Interviewer: The target is subunit B of the RnfABCDGE electron transport complex from Sutterellaceae, and the starting design is a 64-residue minibinder.

Target: MSEHLIDAIDDVLPQTQCRQCGYNGCRNYAWAIAMGEAPINRCAPGGQKGIEALAKVTGHEVIALDPEYGHEVPLELAHINPDACIGCRKCVAVCPTNAIVGAPKRLHGVISDWCTGCALCVTACPVDCIDMRLASFEWTHEKALKARRLYREKLQREKKREAERNAKLSAQSAADKKKALLADILSRVKK

Starting design: PSLDEFSLEEMEEHLDQALEQKEILEDELQKDDVSDESREQIEEFLKKIDEYIDEWEEALEEKA

A model of the two together, with the target as the first chain:
């Protein structure tokens, strides 16, 4: 099993990052298919047409979309009610493409061109101020490639931020140790 | 909404998050594939983010 097969499967997937298939991201599902751990019929956003493409790439038989993992629905985009939003930013944290912009106690909004329709923000909103509304466009391969880029950039930014946080904690710990050592030295000199 | 209900550490974290969103939006504006509609939305959000950052910087100065 090669990295090329995983890439080929991932290229077919819609990149909505919705987790409906039970995996944490589209590439995680692609990996599971490539390793023989998951069937090709769990991506509802890709639909039956996506299953046909997956069958071609993997050499598997075409099978029907598994209804346990969702149904084909028209593309919908997130809409945040500006009068009801409390600015908690929970929707920002779960958006796979950073399509939701906002600040604490401030109005949040959606960059419609970046939204994948995954609806993760709807579940995350504690005041139910987000609903999904029919998109004026269809999901295309070009949009999937952009969504994958935005998601990968989000993951990279999160990795960088985590590394910066860990570096700050290590520096503080080293400074704390140096401070304690200096205090011990000074107490010996003073006596 | 009251900004003074947050601790200094919370205020700094919220400002860092706003600055990161600003960077994401500014980086995207430099790319060749930005649609006119998307550019308009991004620019509107950048204006609001700048206003928010100004409010928090003022609040941090007063609290410090």
């Amino acid at each position: 099993m090669s990295e090329h097969l995983i890439d080929a499967i991932d290229d077919v997937l819609p990149q909505t990052q919705c987790r409906q298939c039970g995996y944490n991201g589209c590439r995680n599902y692609a990996w599971a298919i490539a390793m023989g751990e998951a069937p090709i019929n769990r991506c509802a956003p890709g639909g039956q047409k996506g299953i046909e493409a997956l069958a071609k790439v993997t050499g598997h038989e075409v099978i029907a979309l598994d209804p346990e993992y969702g149904h084909e629905v028209p593309l919908e985009l997130a809409h945040i009610n500006p009068d009801a939003c409390i600015g908690c930013r929970k929707c920002v944290a779960v958006c796979p493409t950073n399509a939701i912009v906002g600040a604490p106690k401030r109005l949040h909004g959606v960059i419609s061109d970046w939204c994948t329709g995954c609806a993760l923000c709807v579940t995350a909103c504690p005041v139910d101020c987000i609903d999904m509304r029919l998109a004026s466009f269809e999901w295309t391969h070009e949009k999937a490639l952009k969504a994958r880029r935005l998601y990968r950039e989000k993951l990279q930014r999160e990795k960088k931020r985590e590394a910066e946080r860990n570096a700050k904690l290590s520096a503080q710990s080293a400074a704390d140790k140096k401070k304690a050592l200096l205090a011990d030295i000074l107490s010996r000199v003073k006596k | 909404p009251s900004l003074d209900e947050f601790s200094l550490e919370e205020m700094e974290e919220h400002l860092d998050q706003a600055l990161e969103q600003k960077e994401i939006l500014e980086d995207e504006l430099q790319k060749d594939d930005v649609s006119d509609e998307s550019r308009e939305q991004i620019e509107e959000f950048l204006k609001k983010i700048d206003e928010y950052i100004d409010e928090w910087e003022e609040a941090l100065e007063e609290k410090a």

How does it sit?

Designer: The structures and every shift in binding are computed, with nothing measured. Two binder helices lie across the target's loop from Ile100 to Ile111 and the nearby Trp114, with salt bridges around the edges. Residues numbered up to 64 are the binder's here, and all higher ones are the target's.

Interviewer: The first trial is Ile24Gln/Phe45Trp. Ile24 rests against target Asn98, Trp114 and Arg157, and Phe45 against Val101, Gly109, Val110 and Ile111. What happens?

Designer: The variant is expected to be a weaker binder. Gln24 adds hydrogen bonds to Thr97 and Asn98, but Trp45 leaves Val110 and Ile111 for Gly102 and His108. Both substitutions may disturb a snug nonpolar fit.

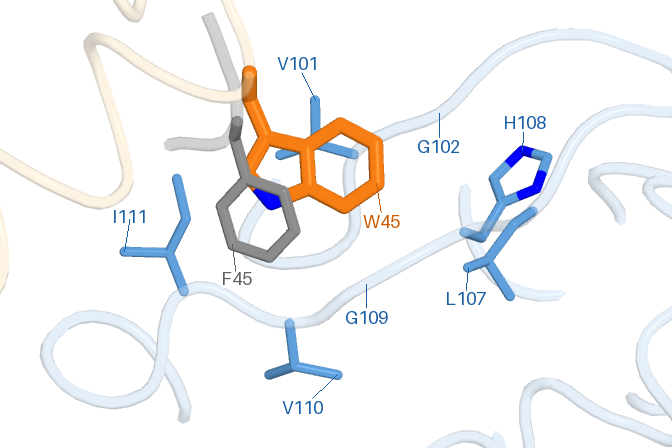
Phe45Trp by target Val101 and Gly109 to Ile111, with the old side chain gray, the new one orange and target residues blue. In every panel, a dashed line is a polar contact in that particular model; some don't hold up in repeat predictions, and the text doesn't count them.

Interviewer: What about His14Trp/Glu20Tyr/Glu28Asp? His14 touches target Pro104, Glu20 pairs with Arg161, and Glu28 lies on Trp114 while pairing with Lys146 and Arg149.

Designer: Predicted binding is about the same, so the starting design stays. Trp14 and Tyr20 touch more of the target, but the Arg161 and Lys146 salt bridges go, perhaps cancelling that out.

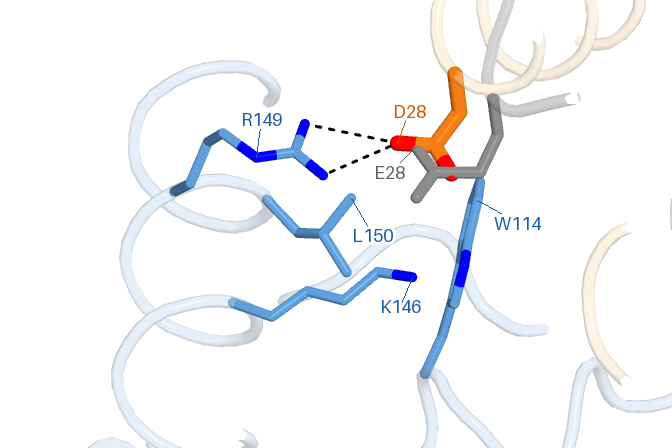
Glu28Asp near target Trp114, Lys146 and Arg149.

Interviewer: And Gln17Asp/Glu28Ile/Phe45Leu? Gln17 hydrogen-bonds to target Arg89, Glu28 has its salt bridges, and Phe45 covers the loop.

Designer: That is a large predicted loss. Asp17 pairs with Arg89 and Arg161, but Ile28 cannot form salt bridges and Leu45 reaches only Val101. Lost charge pairing and thinner packing probably both contribute.

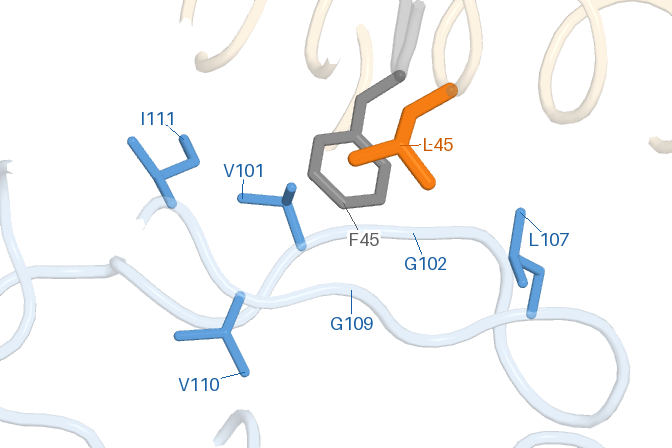
Phe45Leu beside target Val101, Val110 and Ile111.

Interviewer: In Gln21Tyr/Leu25Tyr, Gln21 starts out hydrogen-bonded to the backbone of target Ile100 and Gly102, and Leu25 sits on Val101 and Trp114.

Designer: A weaker binder is expected. Tyr21 gives up those bonds and moves to Val92, while Tyr25 adds Ile111 and a bond to Asn98's backbone. Two rings may be too bulky here.

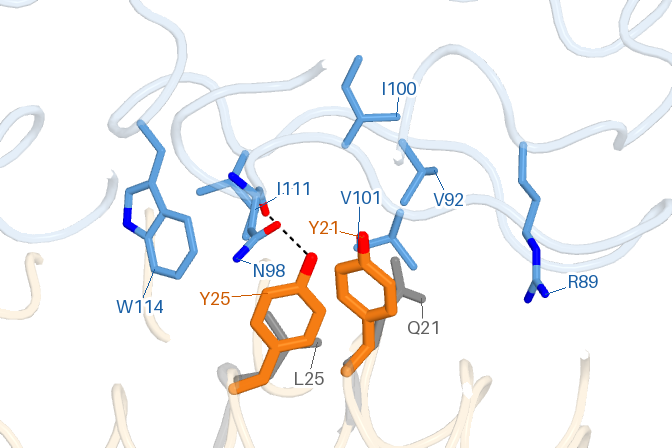
Gln21Tyr/Leu25Tyr among target Val92, Asn98, Val101 and Trp114.

Interviewer: How does Glu12Leu/Glu20His/Lys31Arg fare? Glu12 has no lasting contact, Glu20 pairs with target Arg161, and Lys31 pairs with Glu153 beside Arg149.

Designer: It is expected to be a stronger binder and becomes the best design so far. Leu12 meets Leu181, Leu182 and Ile185 on a target helix, His20 lies against Arg157 and Arg161, and Arg31 stays by Arg149 without the salt bridge. Burying that nonpolar patch is a plausible reason, though the three substitutions come together.

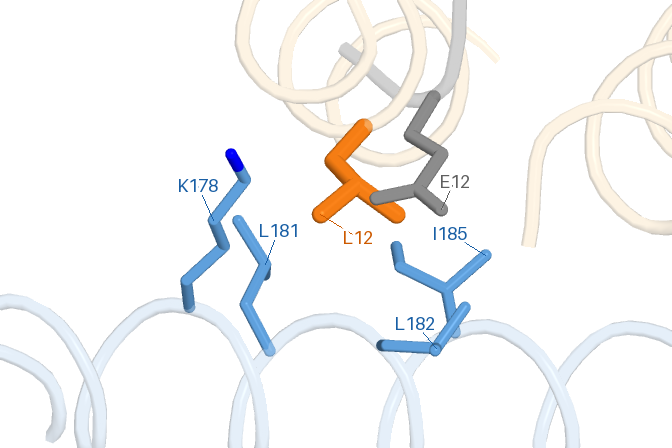
Glu12Leu facing target Leu181, Leu182 and Ile185.

Interviewer: On that design, take Glu28Asp/Arg31His/Glu55Tyr. Glu28 pairs with target Arg149, Arg31 lies alongside it, and Glu55 pairs with Arg106.

Designer: The result is a predicted loss. Asp28 pairs with Lys146 and Arg149, and His31 hydrogen-bonds to Arg149, but Tyr55 merely leans on Arg106 and binder Phe6 leaves Lys105. A looser hold on that loop may outweigh the new bonds.

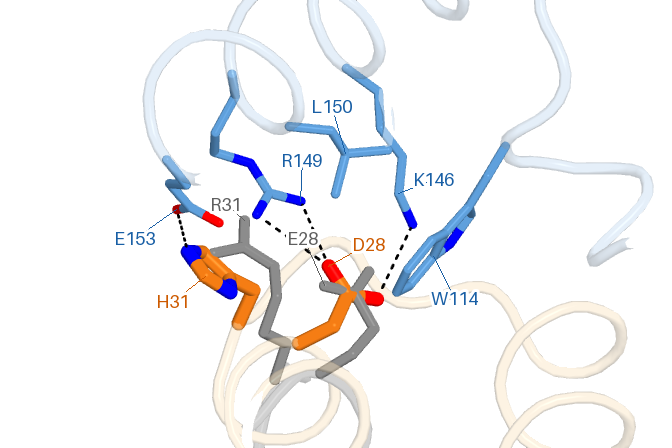
Glu28Asp/Arg31His near target Lys146, Arg149 and Glu153.

Interviewer: What of Glu9Asp/Leu19Val/Trp56Phe? Glu9 grazes target Lys178, Leu19 rests on Ile185, Arg188 and Val189, and Trp56 has no regular partner.

Designer: Predicted binding holds level, and nothing is kept. None of the new residues stays in contact, and packing on Ile185 thins. New contacts from binder Pro1 and Leu3 to Arg106 may compensate.

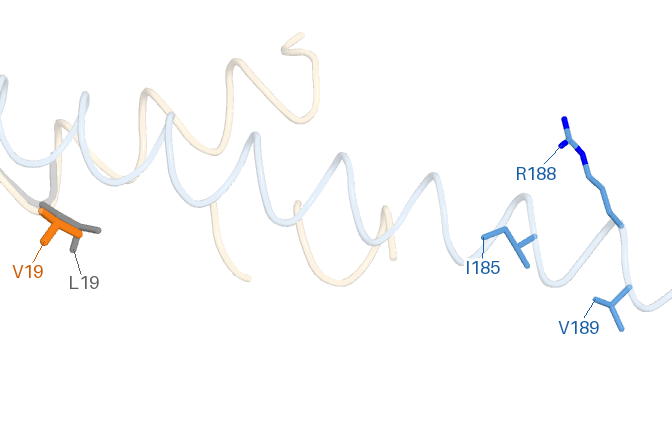
Leu19Val opposite target Ile185, Arg188 and Val189.

Interviewer: Then Leu19Arg/Glu57Gln, where both old residues touch target Val189?

Designer: There is no clear predicted change. Arg19 and Gln57 hydrogen-bond to the backbone of Arg188 and Val189 respectively, while binder Leu15 loses Ile185. This edge seems to accept alternative contacts.

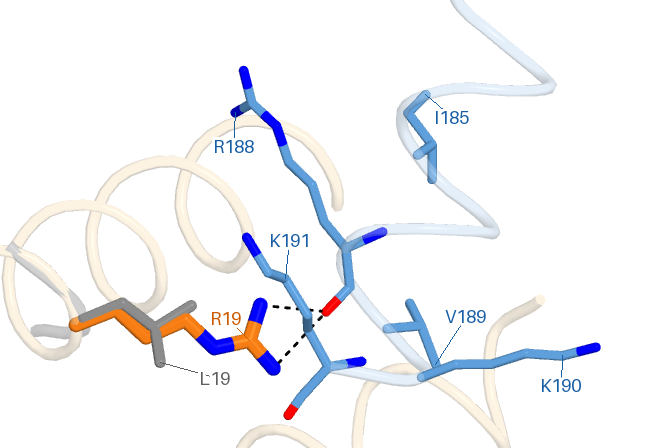
Leu19Arg near target Arg188, Val189 and Lys191.

Interviewer: Consider Ile42Trp/Phe45Trp/Glu55Gln. Ile42 touches target Trp114, Phe45 covers the loop, and Glu55 pairs with Arg106.

Designer: This one is expected to be a weaker binder. Trp45 keeps the loop contacts, but Trp42 moves to Asp113 and Gln55 to Pro104. The whole binder shifts and loses contacts with Lys105, which suggests the larger rings fit poorly.

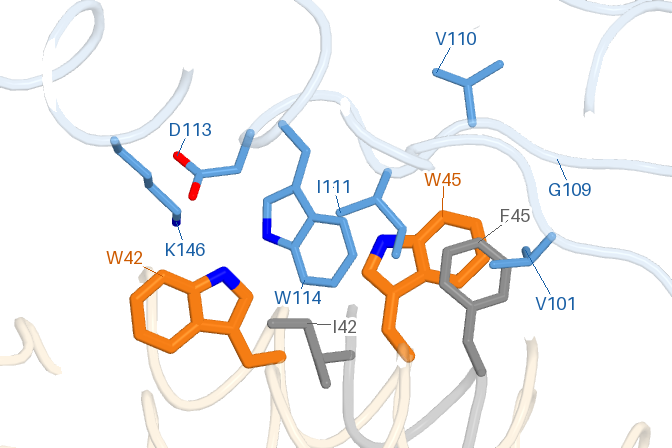
Ile42Trp/Phe45Trp by target Val101, Ile111, Asp113 and Trp114.

Interviewer: And Leu19Val/Glu55Val, replacing the residues on target Ile185, Arg188 and Val189, and on Arg106?

Designer: Binding is predicted to be much as before. Val19 keeps only Arg188 and Val55 has no partner, so neither the full leucine packing nor that salt bridge appears essential.

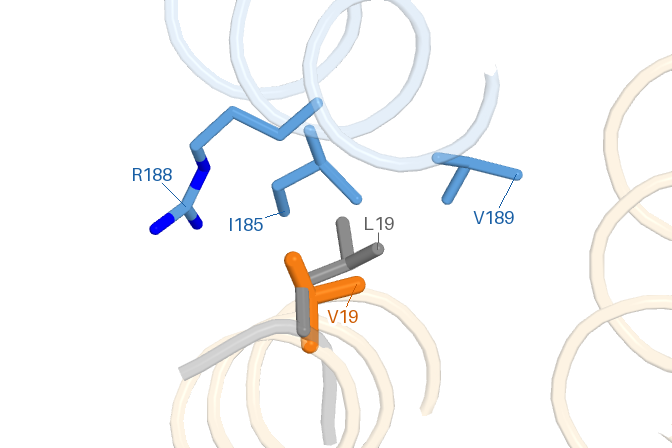
Leu19Val beside target Ile185, Arg188 and Val189.

Interviewer: In Glu5Leu/Leu12Phe/Asp16Gln, Glu5 pairs with target Lys105, Leu12 covers the nonpolar patch, and Asp16 pairs with Arg161 and Arg188.

Designer: They bring a predicted loss. Phe12 covers the same patch, but Leu5 loses contact and Gln16 retains only Ile185. Removing acids that face basic side chains is the likely cost.

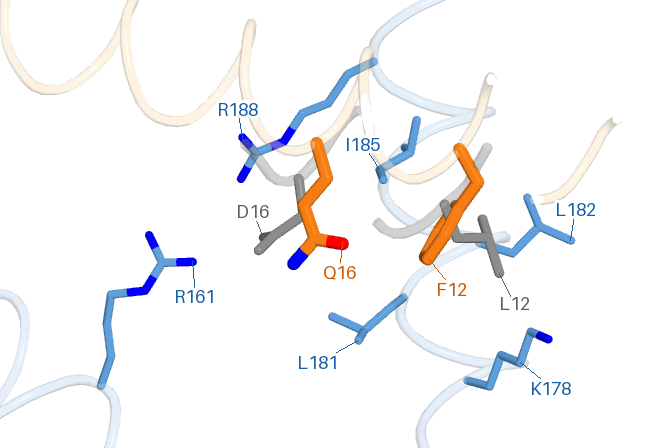
Leu12Phe/Asp16Gln near target Arg161, Leu182, Ile185 and Arg188.

Interviewer: What comes of Ile42Leu/Tyr52Asn? Ile42 touches target Trp114, and Tyr52 lies on Ala103 and Arg106.

Designer: A predicted gain, making this the best design so far. Leu42 reaches Ile111 as well as Trp114. Asn52 only brushes its partners, while binder Pro1 and Leu3 meet Arg106. Leucine's shape may fit better, or the smaller Asn52 may free room around Arg106; the pair cannot be separated.

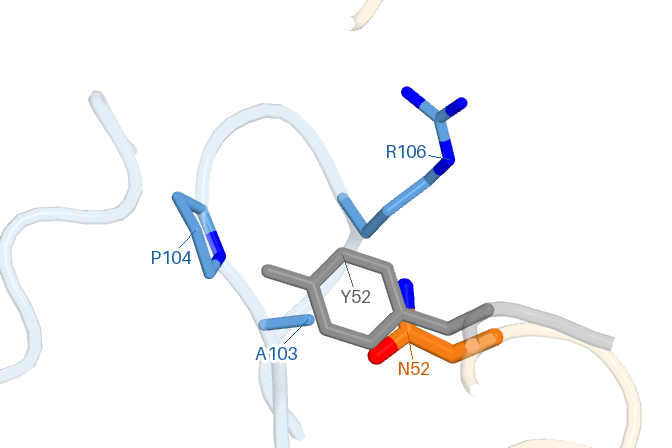
Tyr52Asn by target Ala103, Pro104 and Arg106.

Interviewer: From there, how about Leu25Tyr/Lys48Arg? Leu25 now sits on target Ile111 and Trp114, and Lys48 has no lasting contact.

Designer: Expect a weaker binder. Tyr25 adds Val101 and a bond to Asn98's backbone, and Arg48 grazes Leu107. Binder Leu42 loses Ile111, however, so the ring may crowd its neighbor.

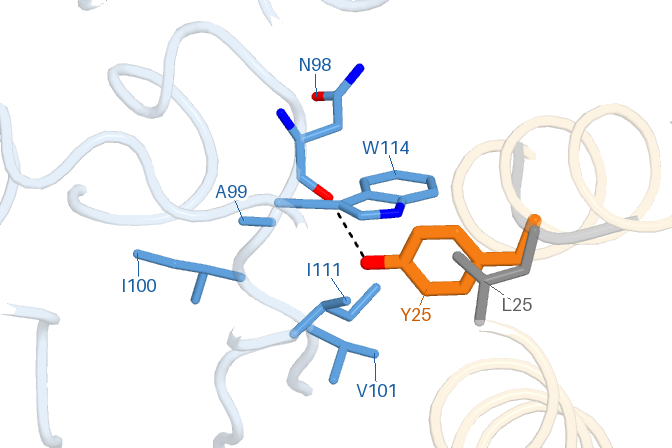
Leu25Tyr among target Asn98, Val101, Ile111 and Trp114.

Interviewer: And Ala18Ile/Leu25Tyr/Ser35Pro? Leu25 has those same partners, while Ala18 and Ser35 have none that persist.

Designer: The prediction is a loss. Ile18 reaches target Ala103, Tyr25 bonds to the backbone of Asn98 and Ile100, and Pro35 skims Asp113 and Lys146, but Pro1 and Leu3 leave Arg106. Every variant with Tyr25 fares worse despite its hydrogen bonding, although it never appears alone.

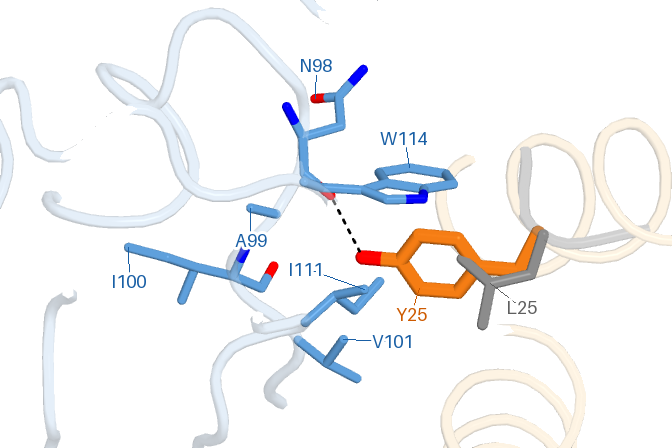
Leu25Tyr beside target Asn98, Ile100 and Trp114.

Interviewer: Take Leu3Tyr/Leu15Ile/Gln41Glu. Leu3 touches target Arg106, Leu15 touches Ile185 and Val189, and Gln41 lies on Ile111 and hydrogen-bonds to Ser112.

Designer: Predicted binding is essentially unchanged, so these are not carried forward. Tyr3 makes only glancing contact and Ile15 keeps just Ile185. Glu41 preserves the Ser112 bonds, suggesting either an amide or an acid serves there.

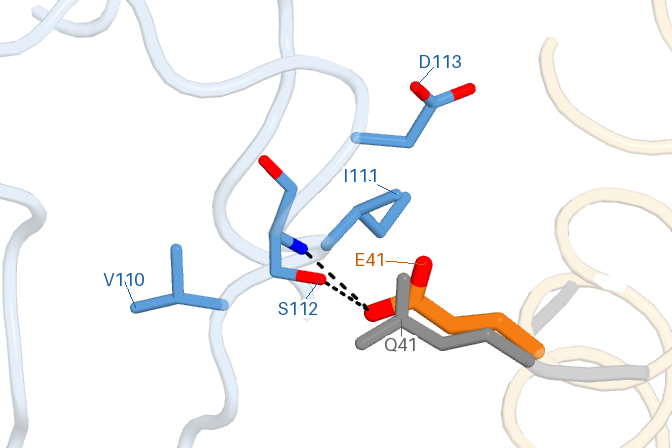
Gln41Glu by target Ile111 and Ser112.

Interviewer: What about Phe6His/Leu19Ala/Ile24Glu? Phe6 rests on target Pro104 and Lys105, Leu19 on Arg188 and Val189, and Ile24 on Asn98, Trp114 and Arg157.

Designer: That is expected to be a much weaker binder. His6 loses contact, Ala19 hardly reaches, and the binder's N-terminal segment lets go of Lys105 and Arg106. Glu24 bonds to Asn98 and pairs with Arg157, but partly burying a charge beside Trp114 may be costly.

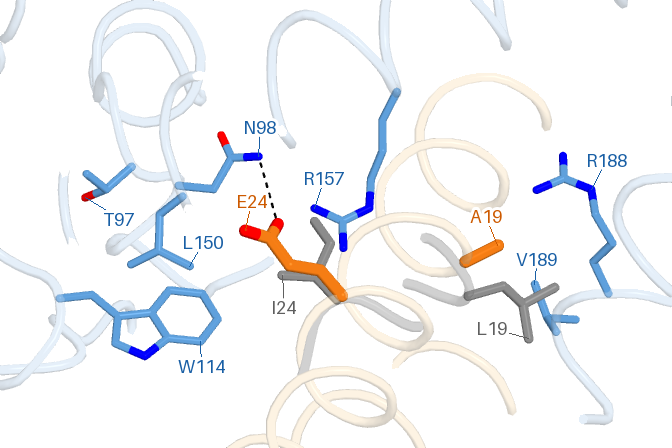
Leu19Ala/Ile24Glu with target Asn98, Trp114, Arg157, Arg188 and Val189.

Interviewer: And Phe6Leu/Asp27Asn, with Phe6 on target Pro104 and Lys105, and Asp27 paired with Arg157?

Designer: It is a predicted loss. Leu6 loses contact, Asn27 only brushes Arg157, and Pro1, Leu3 and Glu5 again lose contacts with the loop. Phenylalanine may anchor that segment, though the missing salt bridge could also matter.

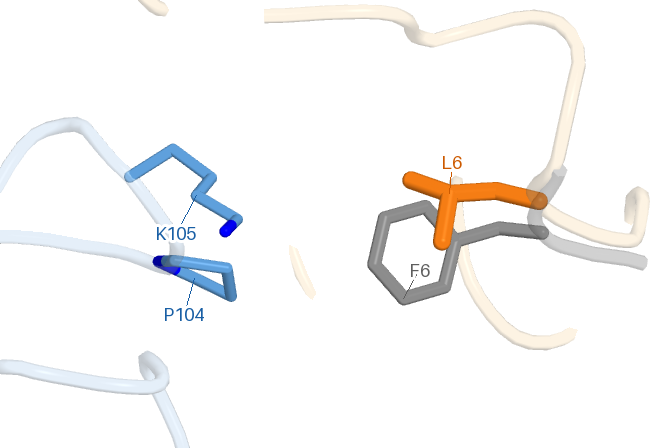
Phe6Leu opposite target Pro104 and Lys105.

Interviewer: Which design is best overall?

Designer: The one carrying Glu12Leu/Glu20His/Lys31Arg/Ile42Leu/Tyr52Asn. It is expected to be a much stronger binder than the start, and its interface is modelled with confidence.

Final design: PSLDEFSLEEMLEHLDQALHQKEILEDELQRDDVSDESREQLEEFLKKIDENIDEWEEALEEKA

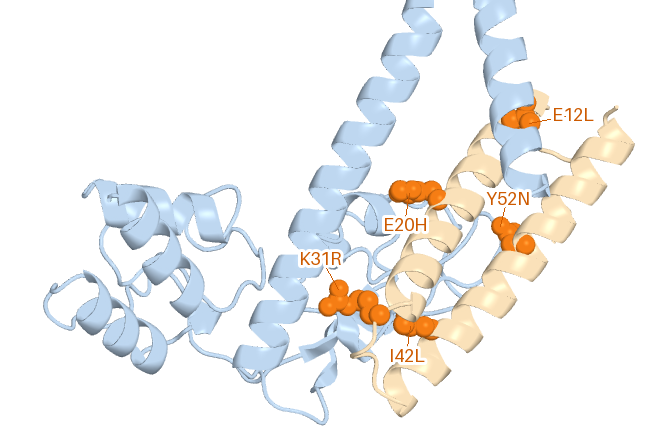
The final complex, with the target pale blue, the binder pale orange and side chains that differ from the start as orange spheres.

Interviewer: So what does this target want from a binder?

Designer: The predictions favor a nonpolar center of moderate bulk: binder Ile24, Leu25, Leu42 and Phe45 over target Val101, Ile111 and Trp114. They also favor leucine at 12 by the target's Leu182 helix, Phe6 against Pro104 and Lys105, and a hydrogen-bonding side chain at 41 for Ser112. Around these, they favor acids at 5, 16, 27 and 28 facing the target's lysines and arginines, while positions 19 and 55 look more forgiving.

Since substitutions come in groups, each preference is an inference. The predictions argue against tyrosine at 25, tryptophan at 42 or 45, a smaller residue at 45, polar residues at 24, and stripping away those acids. Extra hydrogen bonds do not appear to make up for a disturbed fit in the center.